# Nanobody variants against an integron gene cassette protein

The starting design was a 113-residue nanobody modelled against an integron gene cassette protein. All structures and binding effects described here were computed, not measured.

Target sequence: MQDVDQLPPVKQGLWFFAGVTTCHVHIVRHHTLYGTGDADDPPELARDREVECYYIRFDKPHTPVPWQDGGAALSLREAVFLAERRLGPVVCWAD

Starting nanobody: DVQLQASGGGSVQAGGSLRLSCVASQNGFFPEVSGWYRQVPGSQRERVALISIVITVYAGSVEGRFTISRDNAKNSIYLQMNNLKPEDSAVYYCRARDGKDYWGQGTQVTVSS

Backbone model:
Amino acid sequence: MQDVDQLPPVKQGLWFFAGVTTCHVHIVRHHTLYGTGDADDPPELARDREVECYYIRFDKPHTPVPWQDGGAALSLREAVFLAERRLGPVVCWAD
Amino acid sequence: DVQLQASGGGSVQAGGSLRLSCVASQNGFFPEVSGWYRQVPGSQRERVALISIVITVYAGSVEGRFTISRDNAKNSIYLQMNNLKPEDSAVYYCRARDGKDYWGQGTQVTVSS
């Protein structure tokens, strides 16, 4: 996931950990959907796939890494929906 | 920690249908891969169906009869099982992975001749 964190977000906003601590959320467009990399999975799931996708990256207090994995979607609209579901009840997007 | 709750099992005659549900305890739980596995006593757990954002994969023995689906608004996956056969009798477990591996408690499906 480091490659995604080096890219500029196509959408960014604020979310509120425990309702009070201001934290950040980014949606990053990418051309690779990373596979599971698990040999026990079917190849269709284990391999990386070249497809336009949108990664959700967010921070929160008391973590060892700057960005947490919020998942991926195949459209910006779906990525926004999922980010709001995970990080709500309030997410304030720039613009 | 995410918990998965499976439901919808029961007894049905061959040729019948059942719909299994698996609900995640966390809103916005959007795993890389989710799916259904089944186990008959004395056998290893076998993959039935998997779903990701791009594809579904089925075991050959259920293809055309079972359909996996996902509803992100309800934090749920489903398994629609049609034209059930006695060999489909098993405990069905949902599974989700997003770095961690989560399993539901299972729901019994029993198909009579």
């Amino acid at each position: 996931m480091q490659d995604v964190d080096q890219l500029p977000p196509v959408k960014q906003g604020l979310w509120f950990f425990a309702g009070v601590t201001t934290c950040h959320v980014h949606i990053v467009r990418h051309h690779t959907l990373y596979g599971t990399g698990d040999a026990d999975d079917p190849p269709e799931l284990a391999r990386d796939r070249e497809v336009e996708c949108y990664y959700i990256r967010f921070d929160k207090p008391h973590t060892p890494v700057p960005w947490q994995d919020g998942g991926a979607a195949l459209s910006l609209r779906e990525a926004v929906f999922l980010a709001e579901r995970r990080l709500g009840p309030v997410v304030c997007w720039a613009d | 920690d995410v918990q998965l709750q499976a439901s919808g099992g029961g007894s049905v005659q061959a040729g019948g249908s059942l719909r299994l549900s698996c609900v995640a305890s966390q809103n916005g739980f959007f795993p890389e891969v989710s799916g259904w596995y089944r186990q008959v006593p004395g056998s290893q757990r076998e993959r039935v169906a998997l779903i990701s954002i791009v594809i579904t994969v089925y075991a050959g023995s259920v293809e055309g009869r079972f359909t996996i689906s996902r509803d992100n608004a309800k934090n749920s996956i489903y398994l629609q099982m049609n034209n059930l056969k006695p060999e489909d009798s098993a405990v069905y477990y949902c599974r989700a992975r997003d770095g961690k591996d989560y399993w539901g408690q299972g729901t019994q499906v029993t198909v009579s001749s």

Numbering runs sequentially along each chain rather than following an antibody scheme. The nanobody's CDR1 loop lay along a target helix, with Asn27 and Gly28 at the target's Arg85 and Arg86, and Phe30 against its Ala72 and Leu82. CDR2 supplied Leu50, Ile53, Val54, Ile55 and Val57 to a largely nonpolar surface that included target Leu33, Pro42, Leu45 and Leu74. In CDR3, Arg97 formed salt bridges with target Asp38 and Asp41.

Each mutant was built on the current lead, the best design up to that point, and compared with it. All changes were in the nanobody.

## 1. Positions 30, 57 and 97

Changing phenylalanine 30 to arginine, valine 57 to leucine and arginine 97 to asparagine made the modelled interaction far weaker. No reliable pose emerged. Arginine put a charge where the ring had met target Ala72 and Leu82, and asparagine could not form salt bridges, but the effects could not be separated.

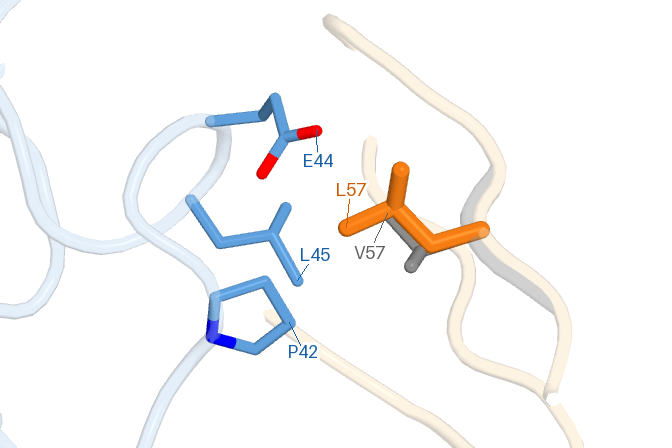
Valine 57 to leucine, overlaid on the earlier pose near target Pro42, Glu44 and Leu45, with the old side chain gray, the new one orange and target residues blue. Each close-up shows one of several predicted models, with close polar atoms joined by dashes; the text goes by what most predictions agree on, which may be fewer bonds.

## 2. Position 29

With phenylalanine 29 to leucine, in CDR1, the modelled interaction weakened. The ring had only grazed target Arg86, whereas leucine met target Phe58 in a shifted pose. Packing was lost at target Arg85, Pro42 and Leu74, suggesting that the new contact came at the expense of the wider fit.

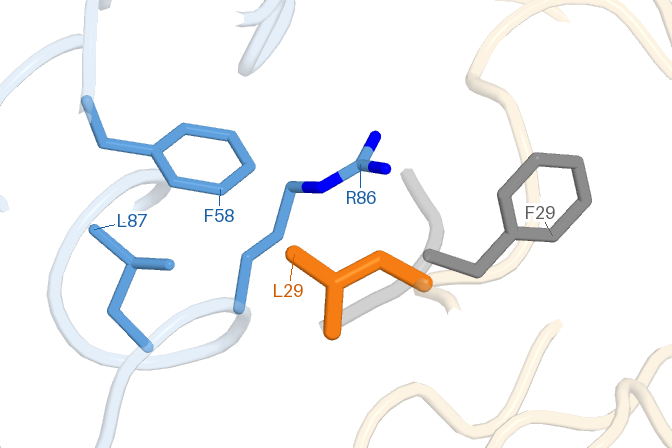
Phenylalanine 29 to leucine, with the old binder overlaid on the new pose near target Phe58, Arg86 and Leu87.

## 3. Positions 50, 54 and 97

Leucine 50 to isoleucine, valine 54 to glutamine and arginine 97 to histidine weakened the modelled interaction greatly. The complex could not be placed with confidence. Altered packing on target Pro42 and Leu45, a polar group beside target Leu33 and Leu74, or the loss of arginine's charge could each have contributed.

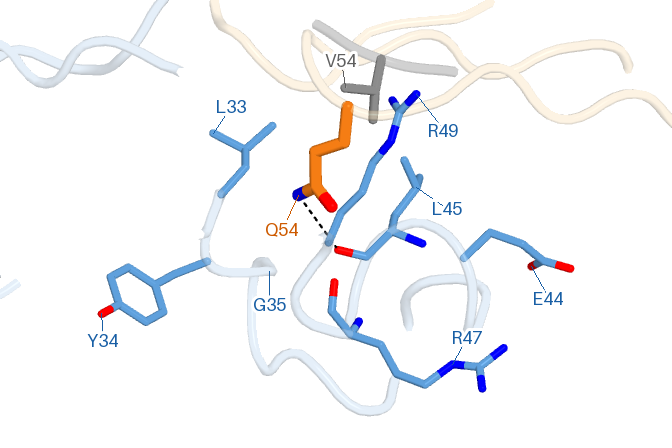
Valine 54 to glutamine, with target residues including Leu33, Leu45 and Arg49.

## 4. Position 32

Glutamate 32 to glutamine, in CDR1, strengthened the modelled interaction, and this mutant became the current lead. Both residues rested on target Thr36, but glutamine also hydrogen-bonded to the backbone of target Tyr34 and Gly35. Its amide can donate hydrogen bonds, which a charged carboxylate cannot, and that probably explained the gain.

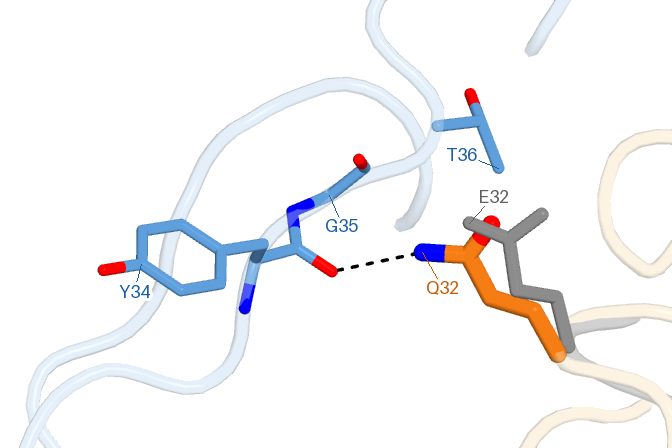
Glutamate 32 to glutamine beside target Tyr34, Gly35 and Thr36.

## 5. Position 98

After aspartate 98 to serine, in CDR3, the modelled interaction was weaker. Either residue made only marginal contact with target Asp69, so the contacts did not explain the loss.

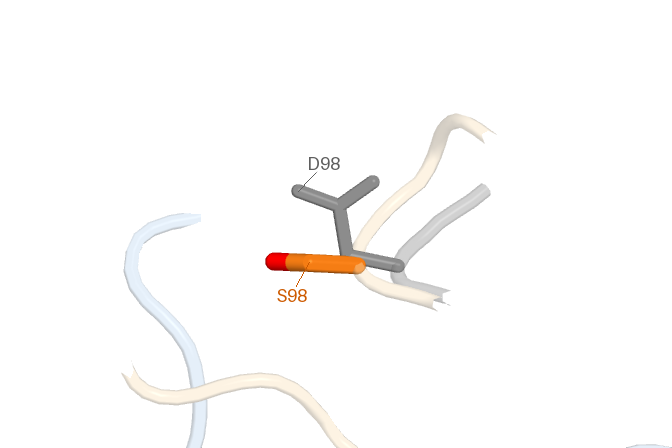
Aspartate 98 to serine, with no target residue near enough to be drawn.

## 6. Position 50

Leucine 50 to phenylalanine gave a weaker modelled interaction. The ring still met target Pro42 and Leu45, and the nanobody's Ile55 gained contact with target Arg49. No lost contact accounted for the result, though a flat, bulky ring may have fitted less comfortably than leucine.

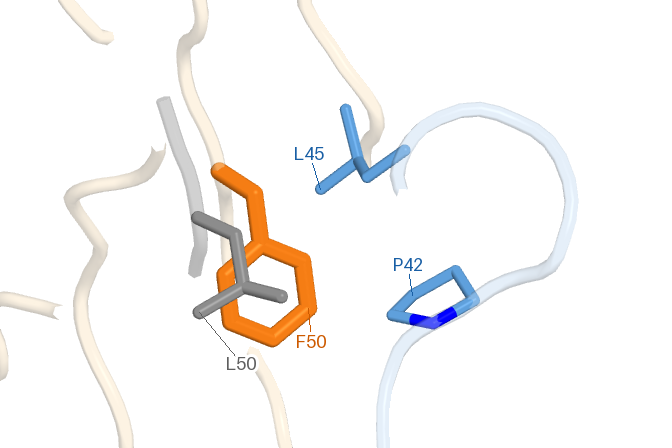
Leucine 50 to phenylalanine against target Pro42 and Leu45.

## 7. Positions 30, 50 and 52

Combining phenylalanine 30 to isoleucine, leucine 50 to phenylalanine and serine 52 to tryptophan left the modelled interaction much weaker. There was no dependable pose to inspect. The change at 50 had already been unfavorable alone, and tryptophan may have added crowding where serine had just brushed target Leu45.

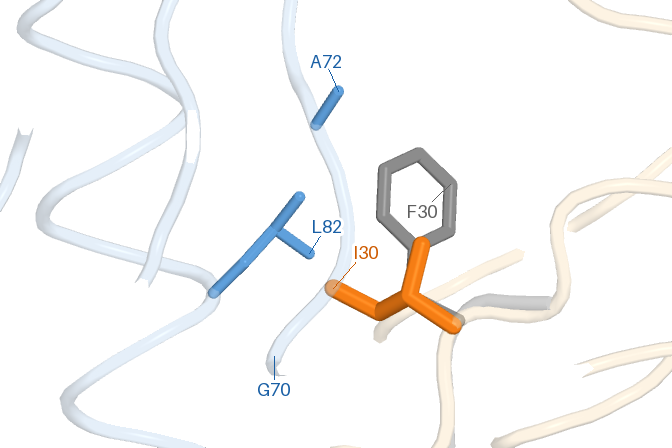
Phenylalanine 30 to isoleucine, overlaid on the earlier pose near target Gly70, Ala72 and Leu82.

## 8. Positions 53, 55 and 97

Isoleucine 53 to leucine, isoleucine 55 to valine and arginine 97 to lysine left the modelled interaction about the same, and were not kept. Each conservative replacement retained its target partners: Leu33, Ala72, Ala73 and Leu74 for position 53, Glu44 and Leu45 for 55, and Asp38 and Asp41 for 97.

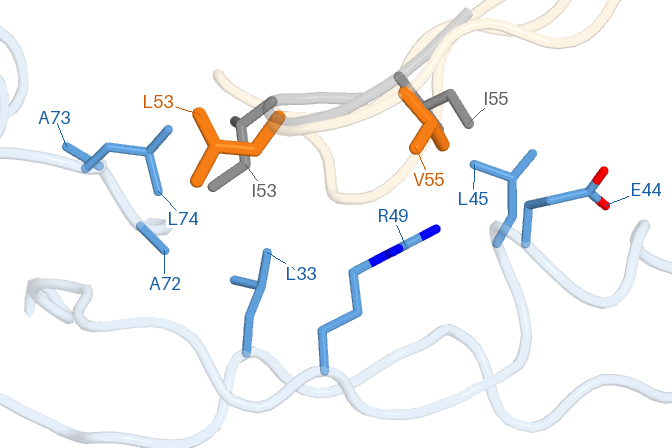
Isoleucine 53 to leucine and isoleucine 55 to valine, with target residues including Leu33, Glu44, Leu45 and Leu74.

## 9. Positions 28, 54 and 57

The mutant carrying glycine 28 to aspartate, valine 54 to serine and valine 57 to isoleucine had a weaker modelled interaction. Aspartate stayed peripheral to target Arg85 and Arg86, and serine largely gave up valine's packing on target Leu33, Arg49 and Leu74. Positions 57 and 50 both lost touch with target Leu45. Thinner CDR2 packing was a plausible cause.

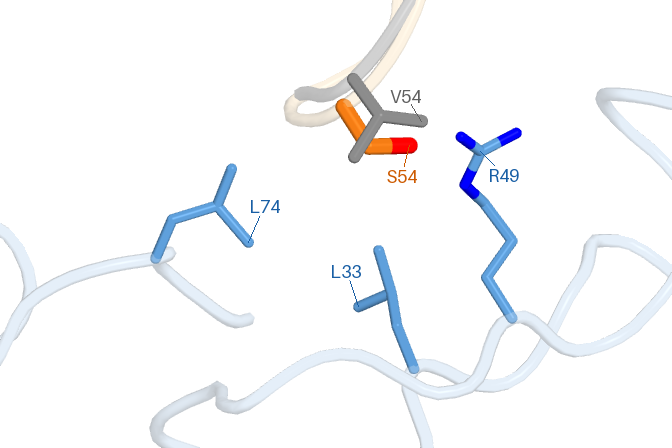
Valine 54 to serine near target Leu33, Arg49 and Leu74.

## 10. Positions 28, 52 and 97

Glycine 28 to glutamate, serine 52 to aspartate and arginine 97 to tyrosine made the modelled interaction stronger, and all were carried into the new lead. Glu28 reached target Trp15, Phe58 and Leu87, while Asp52 lay against target Leu45 and formed a salt bridge with target Arg49. Tyr97 traded the former salt bridges for packing and a backbone hydrogen bond at target Thr36. The nanobody's Phe30 also gained contacts, though its Val54 lost some. No single change could be credited.

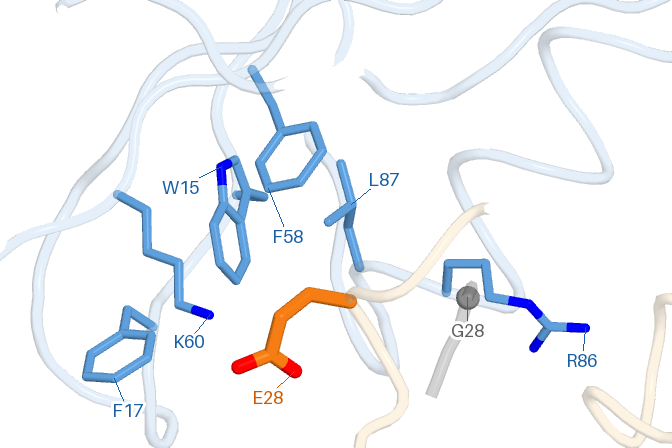
Glycine 28 to glutamate, with the old binder overlaid on the new pose near target Trp15, Phe58 and Leu87.

## 11. Positions 28 and 30

Glutamate 28 to glycine, together with phenylalanine 30 to asparagine, produced a far stronger modelled interaction and a new lead. Phe30 had covered a broad patch including target Ile56, Phe58 and Leu87. Asn30 instead hydrogen-bonded to the backbone of target Gly70 and Ala72, while touching Gly71 and Leu82.

The nanobody's Gln32 regained its contacts with target Gly35 and Thr36, and its Asn72 bonded to target Glu78, although Tyr97 lost its hydrogen bond. Well-placed amides may have outweighed broad nonpolar contact, but removing glutamate from mostly nonpolar surroundings could also have helped.

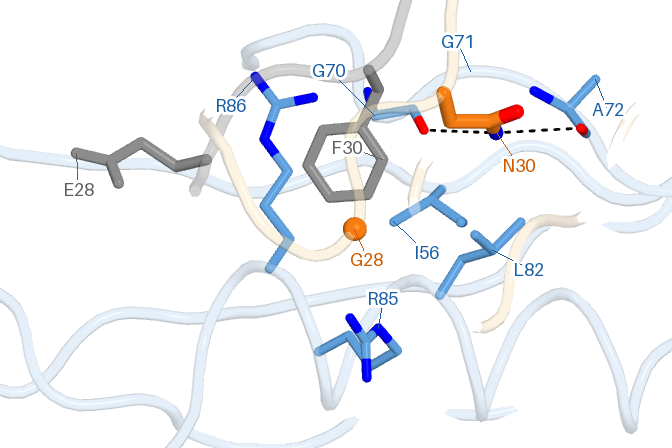
Phenylalanine 30 to asparagine and glutamate 28 to glycine, with target residues including Gly70, Ala72, Leu82 and Arg86.

## 12. Positions 28, 95 and 97

With glycine 28 to asparagine, arginine 95 to lysine and tyrosine 97 to glutamate, the modelled interaction became much weaker. Asn28 gained a backbone hydrogen bond to target Arg86, but Lys95 failed to keep arginine's salt bridge to target Asp41. Glu97 brought negative charge close to target Asp38 and Asp41, probably causing repulsion. The nanobody's Asn30 also lost its bond to target Ala72.

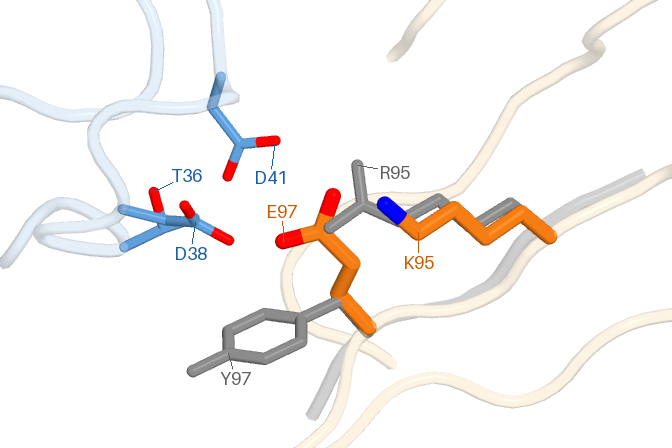
Tyrosine 97 to glutamate and arginine 95 to lysine near target Thr36, Asp38 and Asp41.

## 13. Position 52

Reverting aspartate 52 to serine made little difference to the modelled interaction, so the lead kept aspartate. The salt bridge to target Arg49 disappeared, while the nanobody's Val54 recovered its packing on target Arg49 and Leu74. These effects may have offset each other.

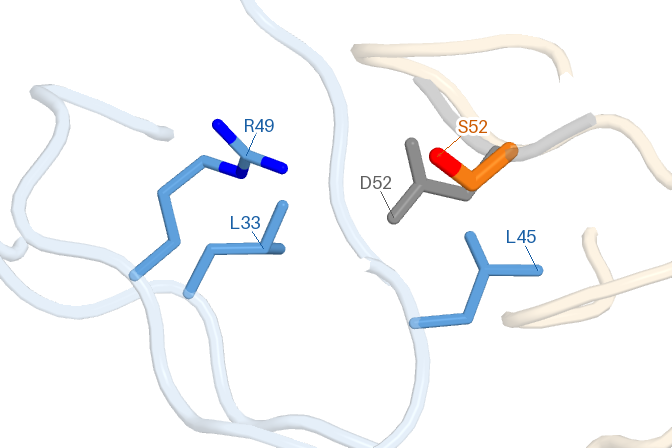
Aspartate 52 to serine near target Leu33, Leu45 and Arg49.

## 14. Position 27

Asparagine 27 to tyrosine left the modelled interaction essentially unchanged and was not adopted. Tyrosine lay against target Arg85 without asparagine's hydrogen bond, suggesting that packing alone sufficed there.

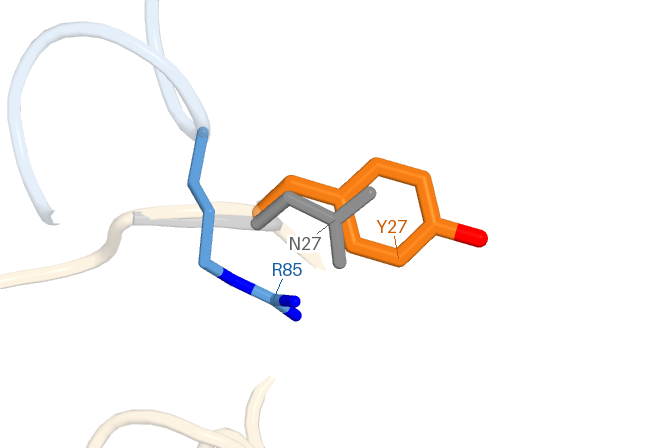
Asparagine 27 to tyrosine beside target Arg85.

## 15. Positions 30 and 32

Asparagine 30 to isoleucine plus glutamine 32 to phenylalanine sharply weakened the modelled interaction. Ile30 kept only the contact with target Leu82, and Phe32 lay against target Met1 and Asp69 instead of Thr36. Neither side chain could hydrogen-bond to the target backbone as the amides had, which was the likely cause.

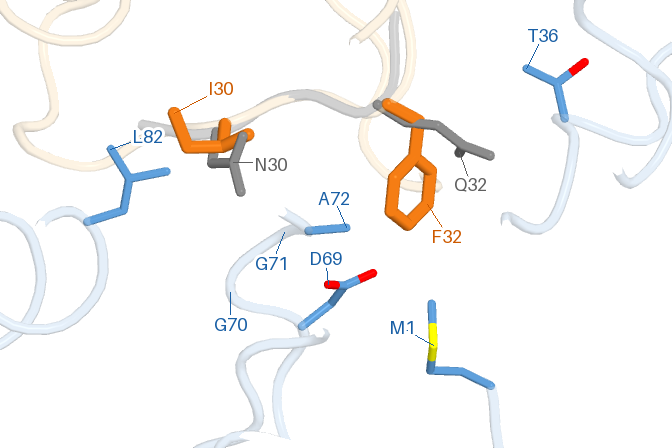
Asparagine 30 to isoleucine and glutamine 32 to phenylalanine, with target residues including Thr36, Asp69, Gly70 and Leu82.

## 16. Position 57

Valine 57 to isoleucine held the modelled interaction roughly level, and valine stayed. Isoleucine kept the contacts with target Pro42 and Leu45 and also reached Glu44. The extra carbon was tolerated without evident benefit.

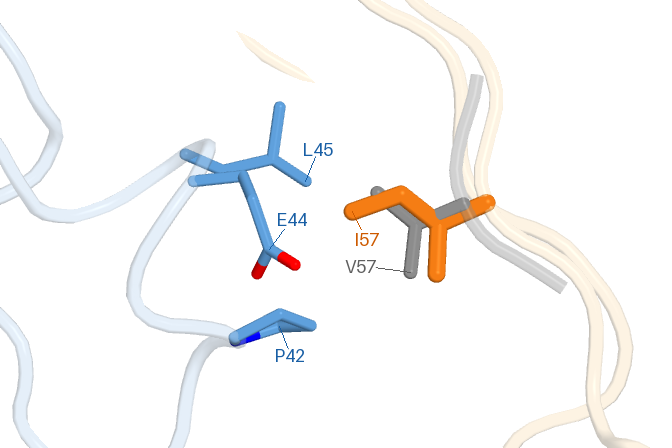
Valine 57 to isoleucine against target Pro42, Glu44 and Leu45.

## 17. Positions 52 and 57

Aspartate 52 to tryptophan and valine 57 to tryptophan gave a far weaker modelled interaction. Trp52 exchanged the salt bridge for added contact with target Leu33, Tyr34 and Gly35, while Trp57 kept target Pro42 but lost Leu45. The nanobody's Ile53 and Tyr97 lost target Ala73 and Thr36, respectively. Since serine had done without the salt bridge, bulk was the likelier problem.

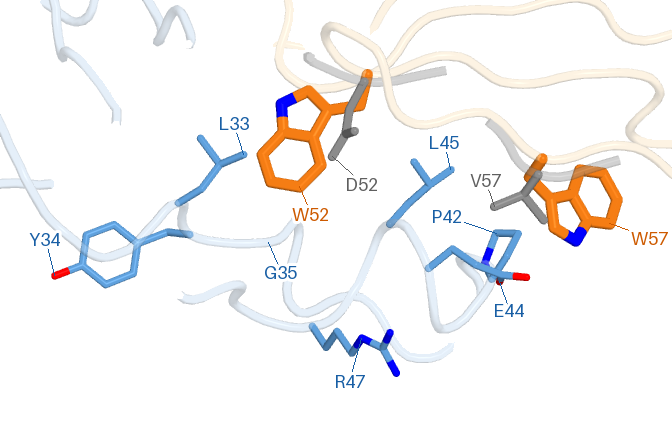
Aspartate 52 to tryptophan and valine 57 to tryptophan, with target residues including Leu33, Tyr34, Pro42 and Leu45.

## The final design

Mutant 11 was the best overall, with a confidently predicted interface and a far stronger modelled interaction than the starting design. It carried phenylalanine 30 to asparagine, glutamate 32 to glutamine, serine 52 to aspartate and arginine 97 to tyrosine.

Final nanobody: DVQLQASGGGSVQAGGSLRLSCVASQNGFNPQVSGWYRQVPGSQRERVALIDIVITVYAGSVEGRFTISRDNAKNSIYLQMNNLKPEDSAVYYCRAYDGKDYWGQGTQVTVSS

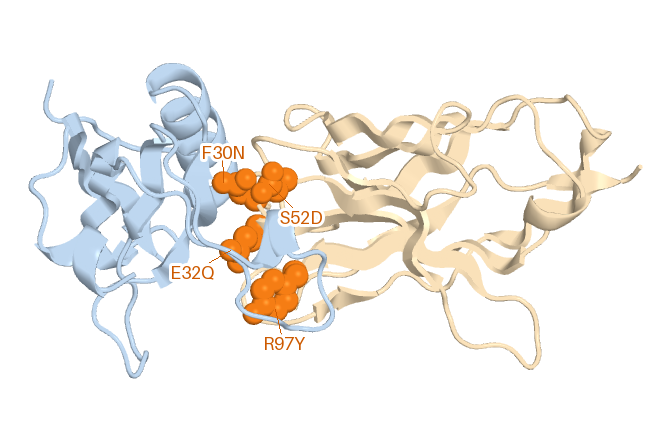
The final complex, with the target pale blue, the nanobody pale orange and side chains that differ from the start as orange spheres.

## What the predictions favored

The predictions favored CDR1 amides able to hydrogen-bond to the target's backbone: Gln32 at target Tyr34 and Gly35, and Asn30 at target Gly70 and Ala72. Only the benefit of Gln32 was isolated, but replacing both with nonpolar residues was very costly.

In CDR2 they favored moderately sized aliphatic side chains at 50, 53, 55 and 57, covering target Leu33, Pro42, Leu45 and Leu74, with valine retained at 54 and aspartate or serine at 52. In CDR3 the preferred design had Arg95 paired with target Asp41 and Tyr97 against target Thr36. Nanobody Phe29 and Asp98 were worth keeping despite little direct contact.

The predictions argued against bulky aromatics at 50, 52 and 57, and against negative charge at 97 near the target's aspartates, although most of that evidence came from combined changes.